Nanobody mutations at the surface of a Leptonema illini DUF695 protein

The surface covered by the nanobody consists mainly of β-strands of the target, a DUF695 domain-containing protein from Leptonema illini, together with adjoining loops and a short stretch of helix. Aliphatic and aromatic side chains lie there among polar and charged ones.

Target sequence, possibly one domain of the protein: MGNDLSQIHITESWKVLNLQTGTTNAIVRINEGLSSIKGHPSLSNRIGIAMPLPPEISMDDLNSIEDFLFDSSEASNNRFIIAVIITAPEFREFVLYLNDPSDAIKVIENMKRKYPKWQFQYYVKSDPNWEGYSEFLR

Starting nanobody (VHH): QVQLQESGGGLVQAGGSLRLSCVASGRISDSAYMVWFRQAPGKERKFVAAIGGSIILYAESVKGRFTISRDNAKNTVHLQMNSLKPEDTAVYYCHSINFARAREYWGKGTQVTVSS

Modelled complex:
Amino acid sequence: MGNDLSQIHITESWKVLNLQTGTTNAIVRINEGLSSIKGHPSLSNRIGIAMPLPPEISMDDLNSIEDFLFDSSEASNNRFIIAVIITAPEFREFVLYLNDPSDAIKVIENMKRKYPKWQFQYYVKSDPNWEGYSEFLR
Amino acid sequence: QVQLQESGGGLVQAGGSLRLSCVASGRISDSAYMVWFRQAPGKERKFVAAIGGSIILYAESVKGRFTISRDNAKNTVHLQMNSLKPEDTAVYYCHSINFARAREYWGKGTQVTVSS
């Protein structure tokens, strides 16, 4: 019963930031609709999921991986939430917020099994103030 | 303004090892990635390895042979390169990028030459 997040309303309001840093172009997608729940006590952990983008990876591959994560979040009744997607030429990172890291780790292990051709790594960090999200806000 | 300086390049025989270092003149934010790139003559600059927080990523061509690490006390990132091959010959560049602040720095590069 404890940390039932099914009552949290998720507003979808994705903004695209084009970050040109001289020689590097990156695209950051951030769900600004999460500002109403950032810092929620039951979403105090951050998981970053990163993958290299080798030349042979296609947009279809990338879209499939992204769909897998969003579908998994929805199927979990938002036990984890994707807040930021960073795409640089050489890698992509998904930034997630959740209560129990094991919920996303199980999904990451399923993702590795579904997409064995691609490399995935992740970190877990306590982030009760959602610093990994708010750094991207004005 | 941060300046990055690479060291540790040189000439080595195939199968050998080198350890590159990249020293930052100032503090690099925890939200920044530190990245090694390499560029062979006449080729495009290629990703080698990145460290960002606790994330470590490798290009497939170096995975298992190269190890990236960070020493925050010394503002230094290292690239341990083992089992070197002639195709690893390149100028190696240290790169810092902070996506949230849209800020990057580049080192001047260090030459690595692997002879057969």

All structures and binding outcomes here come from computational modelling of the complex, and none is measured. Residues are numbered sequentially along each chain, without an antibody numbering scheme. Mutations are always in the nanobody, and each mutant is compared with its parent, the best design up to that point.

1. With G52K in CDR2 and N98H in CDR3, predicted affinity increases greatly. The starting nanobody has no reliably modelled position on the target. In the mutant, K52 forms a salt bridge with target E93 and lies against target Y123, while H98 only grazes target E135. Lysine suits an acid next to an aromatic ring, but the effects of the two mutations cannot be separated. Both are carried forward.

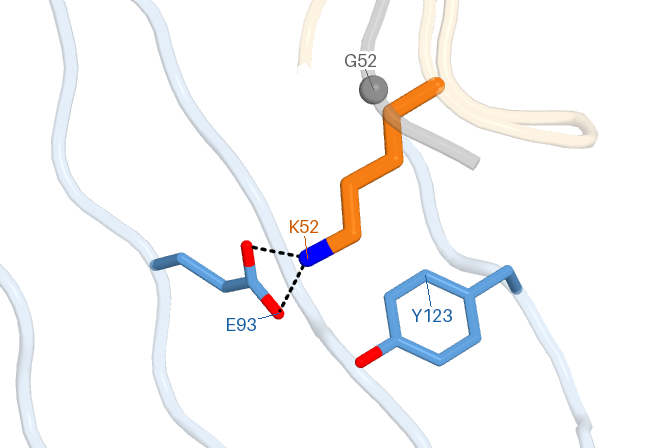
G52K beside target E93 and Y123, with the old side chain in gray, the new one in orange and target residues in blue. The close-ups each come from a single predicted structure, whose polar contacts are dashed; the text goes by what most predictions agree on, which may be fewer bonds.

2. D30E in CDR1 leaves predicted affinity essentially unchanged. The aspartate's salt bridge with target K125 gives way to a marginal contact from the longer glutamate, which suggests that this ion pair contributes little. The parent stays.

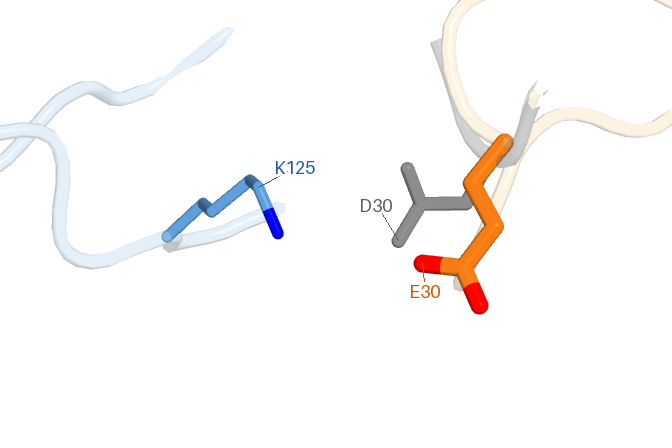
D30E with target K125.

3. The CDR2 mutant I56K is predicted to bind more tightly. Isoleucine only brushes target Q121, and lysine does little more, brushing target Q119 as well. Nanobody H98 gains a hydrogen bond to target E135, so the benefit may be indirect; the contacts at position 56 do not explain it. This mutant becomes the parent.

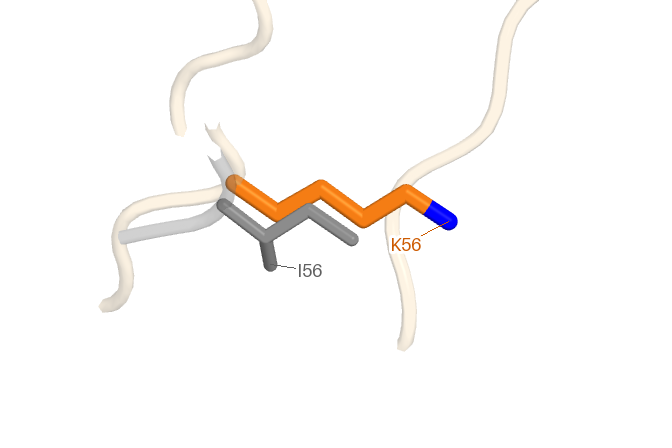
I56K, with no target residue near enough to be drawn.

4. When K52E in CDR2 joins H95Y and I97Y in CDR3, the modelled interaction gets much weaker. No dependable pose remains. In the parent, K52 pairs with target E93, H95 skims target T23 and T24, and I97 rests on target T21. Facing one acid with another is a plausible cause, though the bulky tyrosines may also crowd the threonines. None of the mutations is kept.

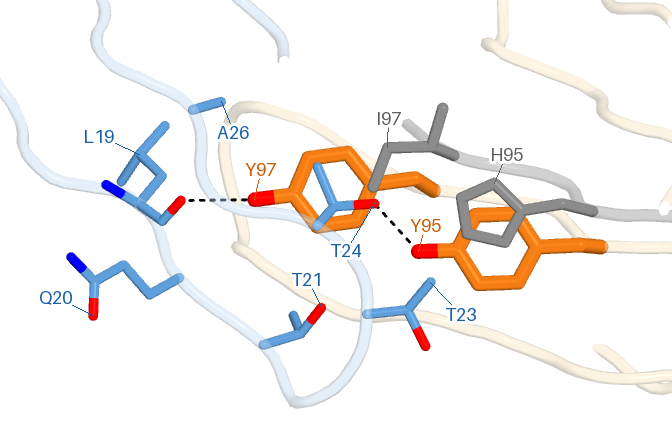
I97Y and H95Y with target L19, T21, T23 and T24.

5. G53R in CDR2 increases predicted affinity. Glycine makes no consistent contact, whereas arginine lies against target Y123 and K125. The added packing apparently outweighs the cost of bringing a positive charge near that lysine. The mutation is carried forward.

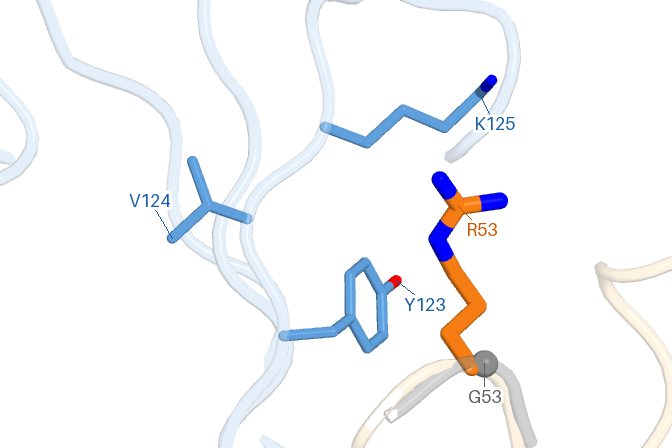
G53R with target Y123, V124 and K125.

6. Combining Y33S in CDR1 with H95N and R103H in CDR3 sharply decreases predicted affinity. The complex is no longer modelled with confidence. Parental Y33 sits against target F91 and E93 and hydrogen-bonds to the latter, while H95 and R103 merely graze the target's threonine loop. Loss of the ring is the likeliest cause, although it is not isolated here. The parent is retained.

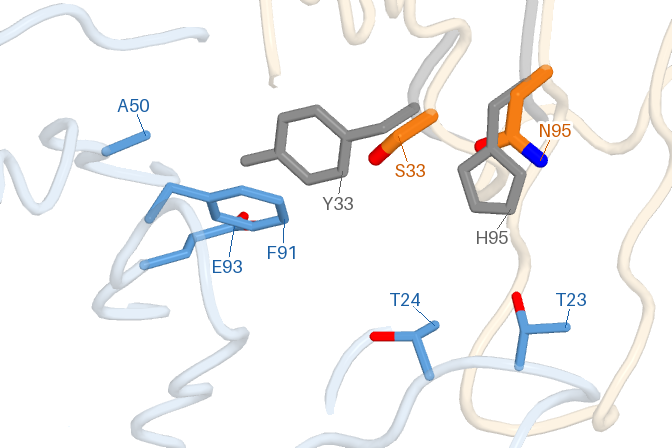
Y33S and H95N with target T23, T24, F91 and E93.

7. The CDR3 double mutant F99E, E104D is predicted to bind far more weakly. It has no reliable pose and is discarded. In the parent, F99 nestles among target A26, I86, A88, F91 and F136, a hydrophobic patch ill suited to a carboxylate. E104 hydrogen-bonds to target T21, T23 and T24, including the T23 backbone, and the shorter aspartate may not reach them. Either mutation could be responsible.

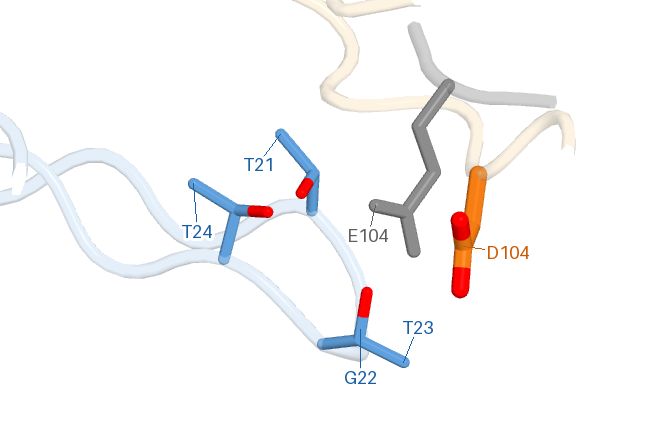
E104D laid onto the parent's pose, with target T21, G22, T23 and T24.

8. With R53V in CDR2, the modelled interaction holds about steady. Valine keeps the contact with target Y123 but gives up both the packing and the like-charge approach to target K125. Nanobody D30 regains its salt bridge with that lysine, while framework K63 leaves target Q119. Position 53 thus seems to need a side chain against Y123 more than a charge. Arginine stays.

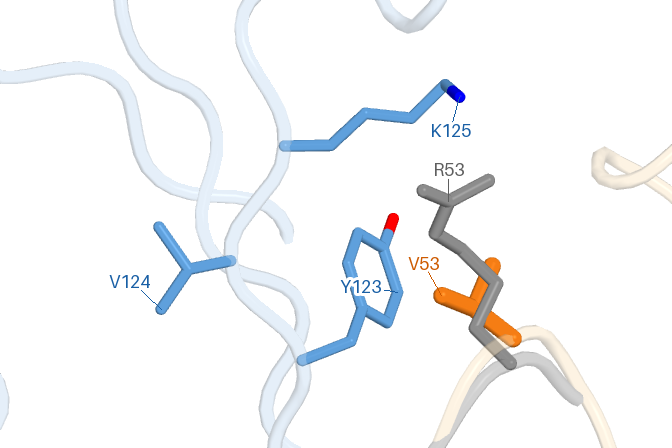
R53V with target Y123, V124 and K125.

9. Predicted affinity decreases with E104Y in CDR3. Tyrosine still leans on target T21 but makes none of the glutamate's hydrogen bonds to the threonine loop. Nanobody I97 also loses contact with T21, although F99 gains one with target L19. In this parent, the ring appears not to make up for the lost polar bonds, and it is not adopted.

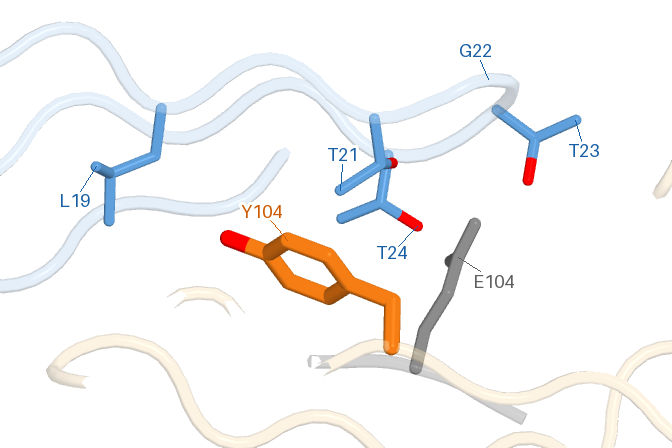
E104Y with target L19, T21, G22, T23 and T24.

10. I55S in CDR2 makes the modelled interaction weaker. Isoleucine spans target A50, Q121, Y122 and Y123, whereas the small, polar serine reaches only the tyrosines. Other contacts appear, from nanobody D30, K52 and L57 to target K125, Y123 and P52 respectively, but they seem not to replace the hydrophobic bulk. The parent stands.

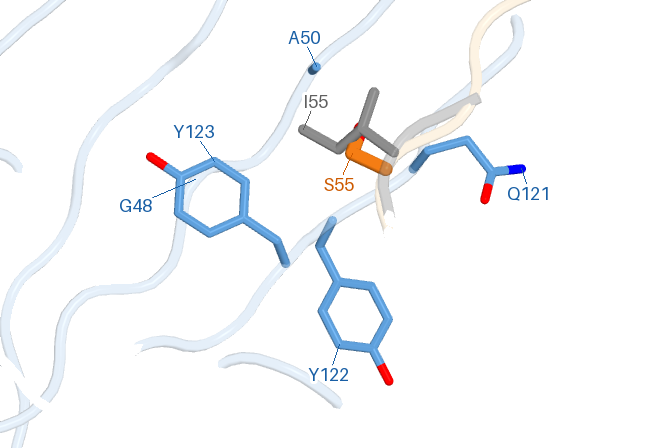
I55S with target A50, Q121, Y122 and Y123.

11. Y33L in CDR1, paired with I97L in CDR3, brings a large decrease in predicted affinity. The nanobody can no longer be placed reliably. Leucine at 33 has neither a ring for target F91 nor a donor for target E93, though the altered branching at 97, next to target T21, may also contribute. Neither mutation is kept.

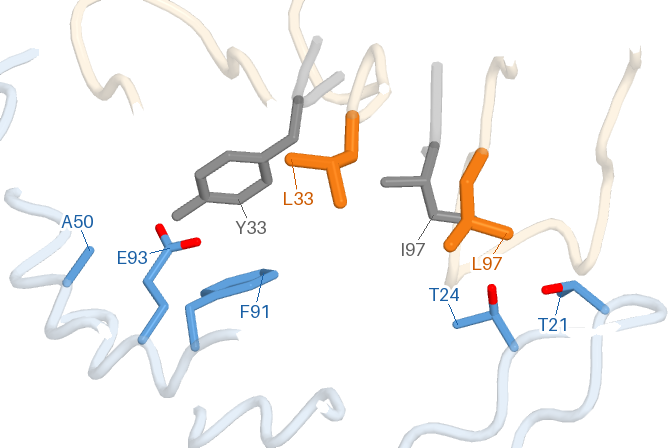
Y33L and I97L with target T21, T24, F91 and E93.

12. A mutant carrying D30E in CDR1, S54A in CDR2 and A102I in CDR3 is predicted to bind about as tightly as the parent. Neither acid at 30 holds a steady contact. Position 54 trades a hydrogen bond to the backbone of target Y122 for packing against target Y123, and position 102 goes from grazing target Q20 and T21 to resting on T21. These exchanges may cancel or may each be small. The parent is unchanged.

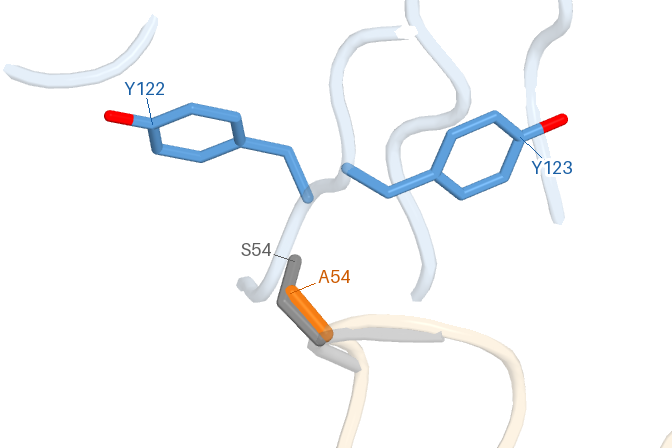
S54A with target Y122 and Y123.

13. When S31D in CDR1 accompanies S54A and A102I, predicted affinity increases. Serine 31 has no stable partner, but aspartate forms a salt bridge with target R46, even as nanobody K52 comes close to that same positive charge. A54 and I102 pack as in mutant 12. Since that mutant shows no gain, S31D is the probable source, though it is not tested alone. All three mutations enter the parent.

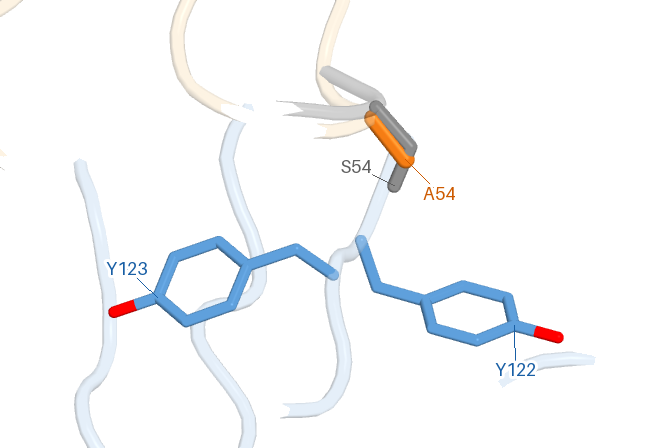
S54A with target Y122 and Y123.

14. The CDR1 mutant Y33H is predicted to bind more weakly. Histidine preserves the contact with target F91 and the hydrogen bond to target E93, but it no longer packs against E93, which nanobody K52 now does. Ring size therefore seems to matter in addition to the hydrogen bond. Tyrosine is retained.

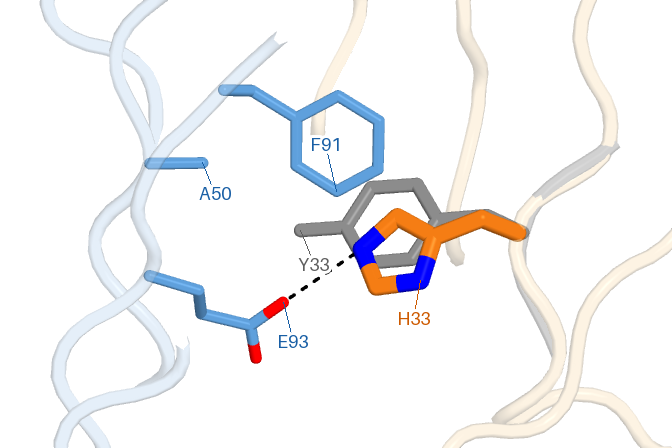
Y33H with target A50, F91 and E93.

15. R101H and E104Y together, both in CDR3, make no clear difference to predicted affinity. The arginine's salt bridge with target E135 becomes a hydrogen bond and close packing from histidine. Y104 lies against target T21 and G22 without the glutamate's hydrogen bonds, and framework W106 loses its own bond to target T23. Given mutant 9, either H101 compensates or this later parent tolerates the tyrosine better; the contacts do not settle which. The pair is not adopted.

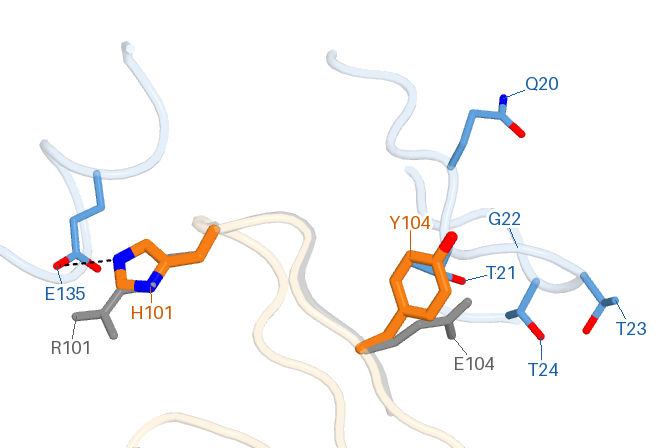
E104Y and R101H with target T21, G22, T23, T24 and E135.

16. With Y33W in CDR1, R53Y in CDR2 and I102V in CDR3, the modelled interaction is about as strong as before. Tryptophan reproduces the tyrosine's contacts, including the hydrogen bond to target E93, and adds target A50. Y53 covers target Y123 and K125 without arginine's like-charge proximity to target R46 and K125, and V102 still meets target T21. Elsewhere, nanobody A50 reaches target F91, A54 leaves target Y123, and D31 nears the like charge of target E135. Each replacement seems able to fill its predecessor's role, but the parent stays.

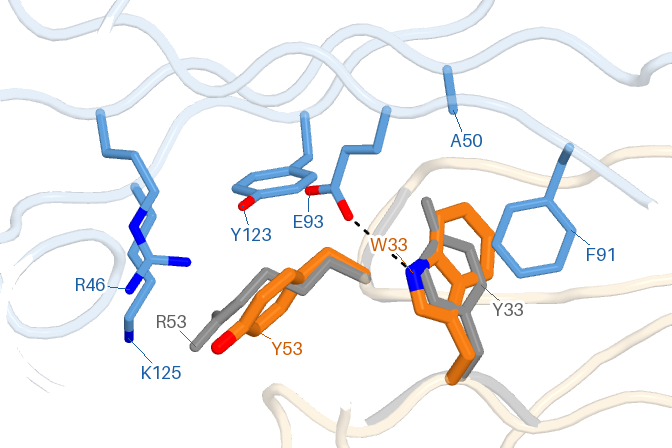
Y33W and R53Y with target R46, A50, F91, E93, Y123 and K125.

17. Y33I in CDR1 decreases predicted affinity greatly. Isoleucine still touches target F91 but loses both the packing and the hydrogen bond with target E93. Framework F37 also parts from target E90, and F99 from target F136, despite new contacts from K52 to target E93 and F99 to target T24. This single mutation suggests that hydrophobicity alone is insufficient at 33. It is discarded.

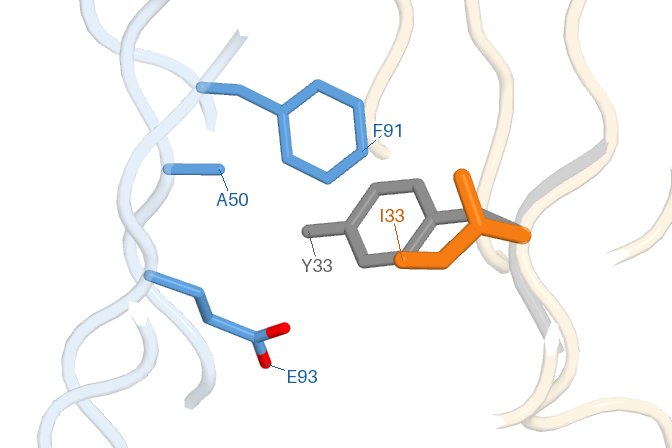
Y33I with target A50, F91 and E93.

18. Predicted affinity is practically the same after I102V in CDR3. Both branched side chains rest on target T21, so isoleucine's extra carbon appears to add little. The parent is kept.

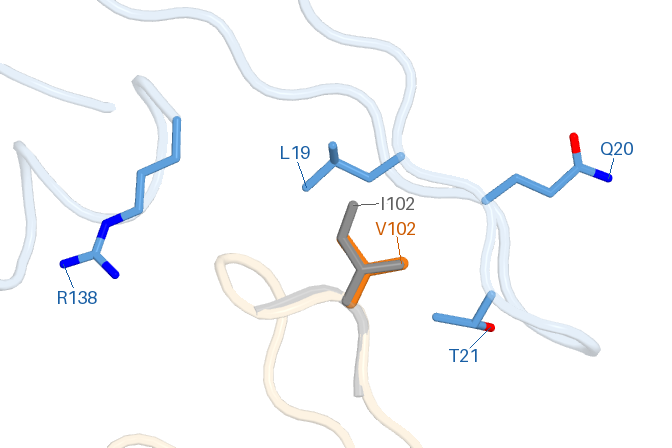
I102V with target L19, Q20, T21 and R138.

The best design overall is mutant 13, which carries S31D, G52K, G53R, S54A, I56K, N98H and A102I. It has a confidently modelled interface and is predicted to bind far more tightly than the starting nanobody.

Final nanobody: QVQLQESGGGLVQAGGSLRLSCVASGRISDDAYMVWFRQAPGKERKFVAAIKRAIKLYAESVKGRFTISRDNAKNTVHLQMNSLKPEDTAVYYCHSIHFARIREYWGKGTQVTVSS

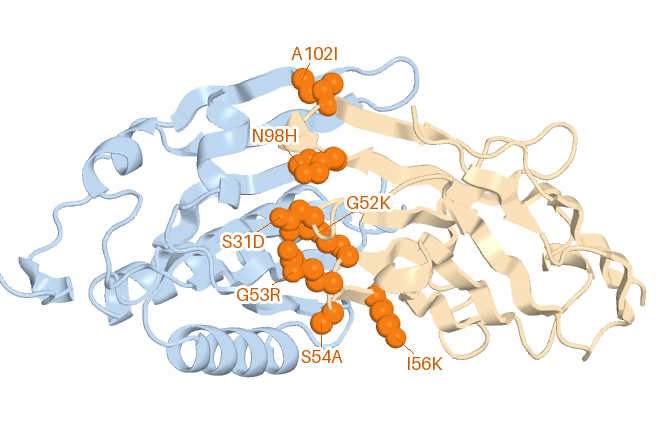
The whole final complex, with the target in pale blue, the nanobody in pale orange and side chains that differ from the start as orange spheres.

On this target, the predictions favor a large aromatic hydrogen-bond donor at nanobody position 33, facing target F91 and E93. Tyrosine serves, as does tryptophan in the one combination tried; histidine is poorer, and every mutant with an aliphatic residue or serine there fares much worse. In CDR2, they favor hydrophobic bulk at 55 and a side chain at 53 that reaches target Y123, whether arginine, valine or tyrosine. Lysine at 52 opposite target E93 and aspartate at 31 opposite target R46 supply complementary charges, though each is introduced alongside other mutations. Lysine at 56 is also favored, for unclear reasons.

In CDR3, the preferred model seats F99 in the target's hydrophobic patch and pairs R101 with target E135. E104 hydrogen-bonds to the threonine loop and is the safer choice over tyrosine, whose cost depends on context, while isoleucine or valine suffices at 102. Framework F37 and F47 against target E90, and CDR2 L57 against target A50, M51, F91 and Q121, extend the interface but are untested. The predictions argue against removing the ring at 33 or shrinking 55 to serine and, less directly, against placing an acid at 52 or 99.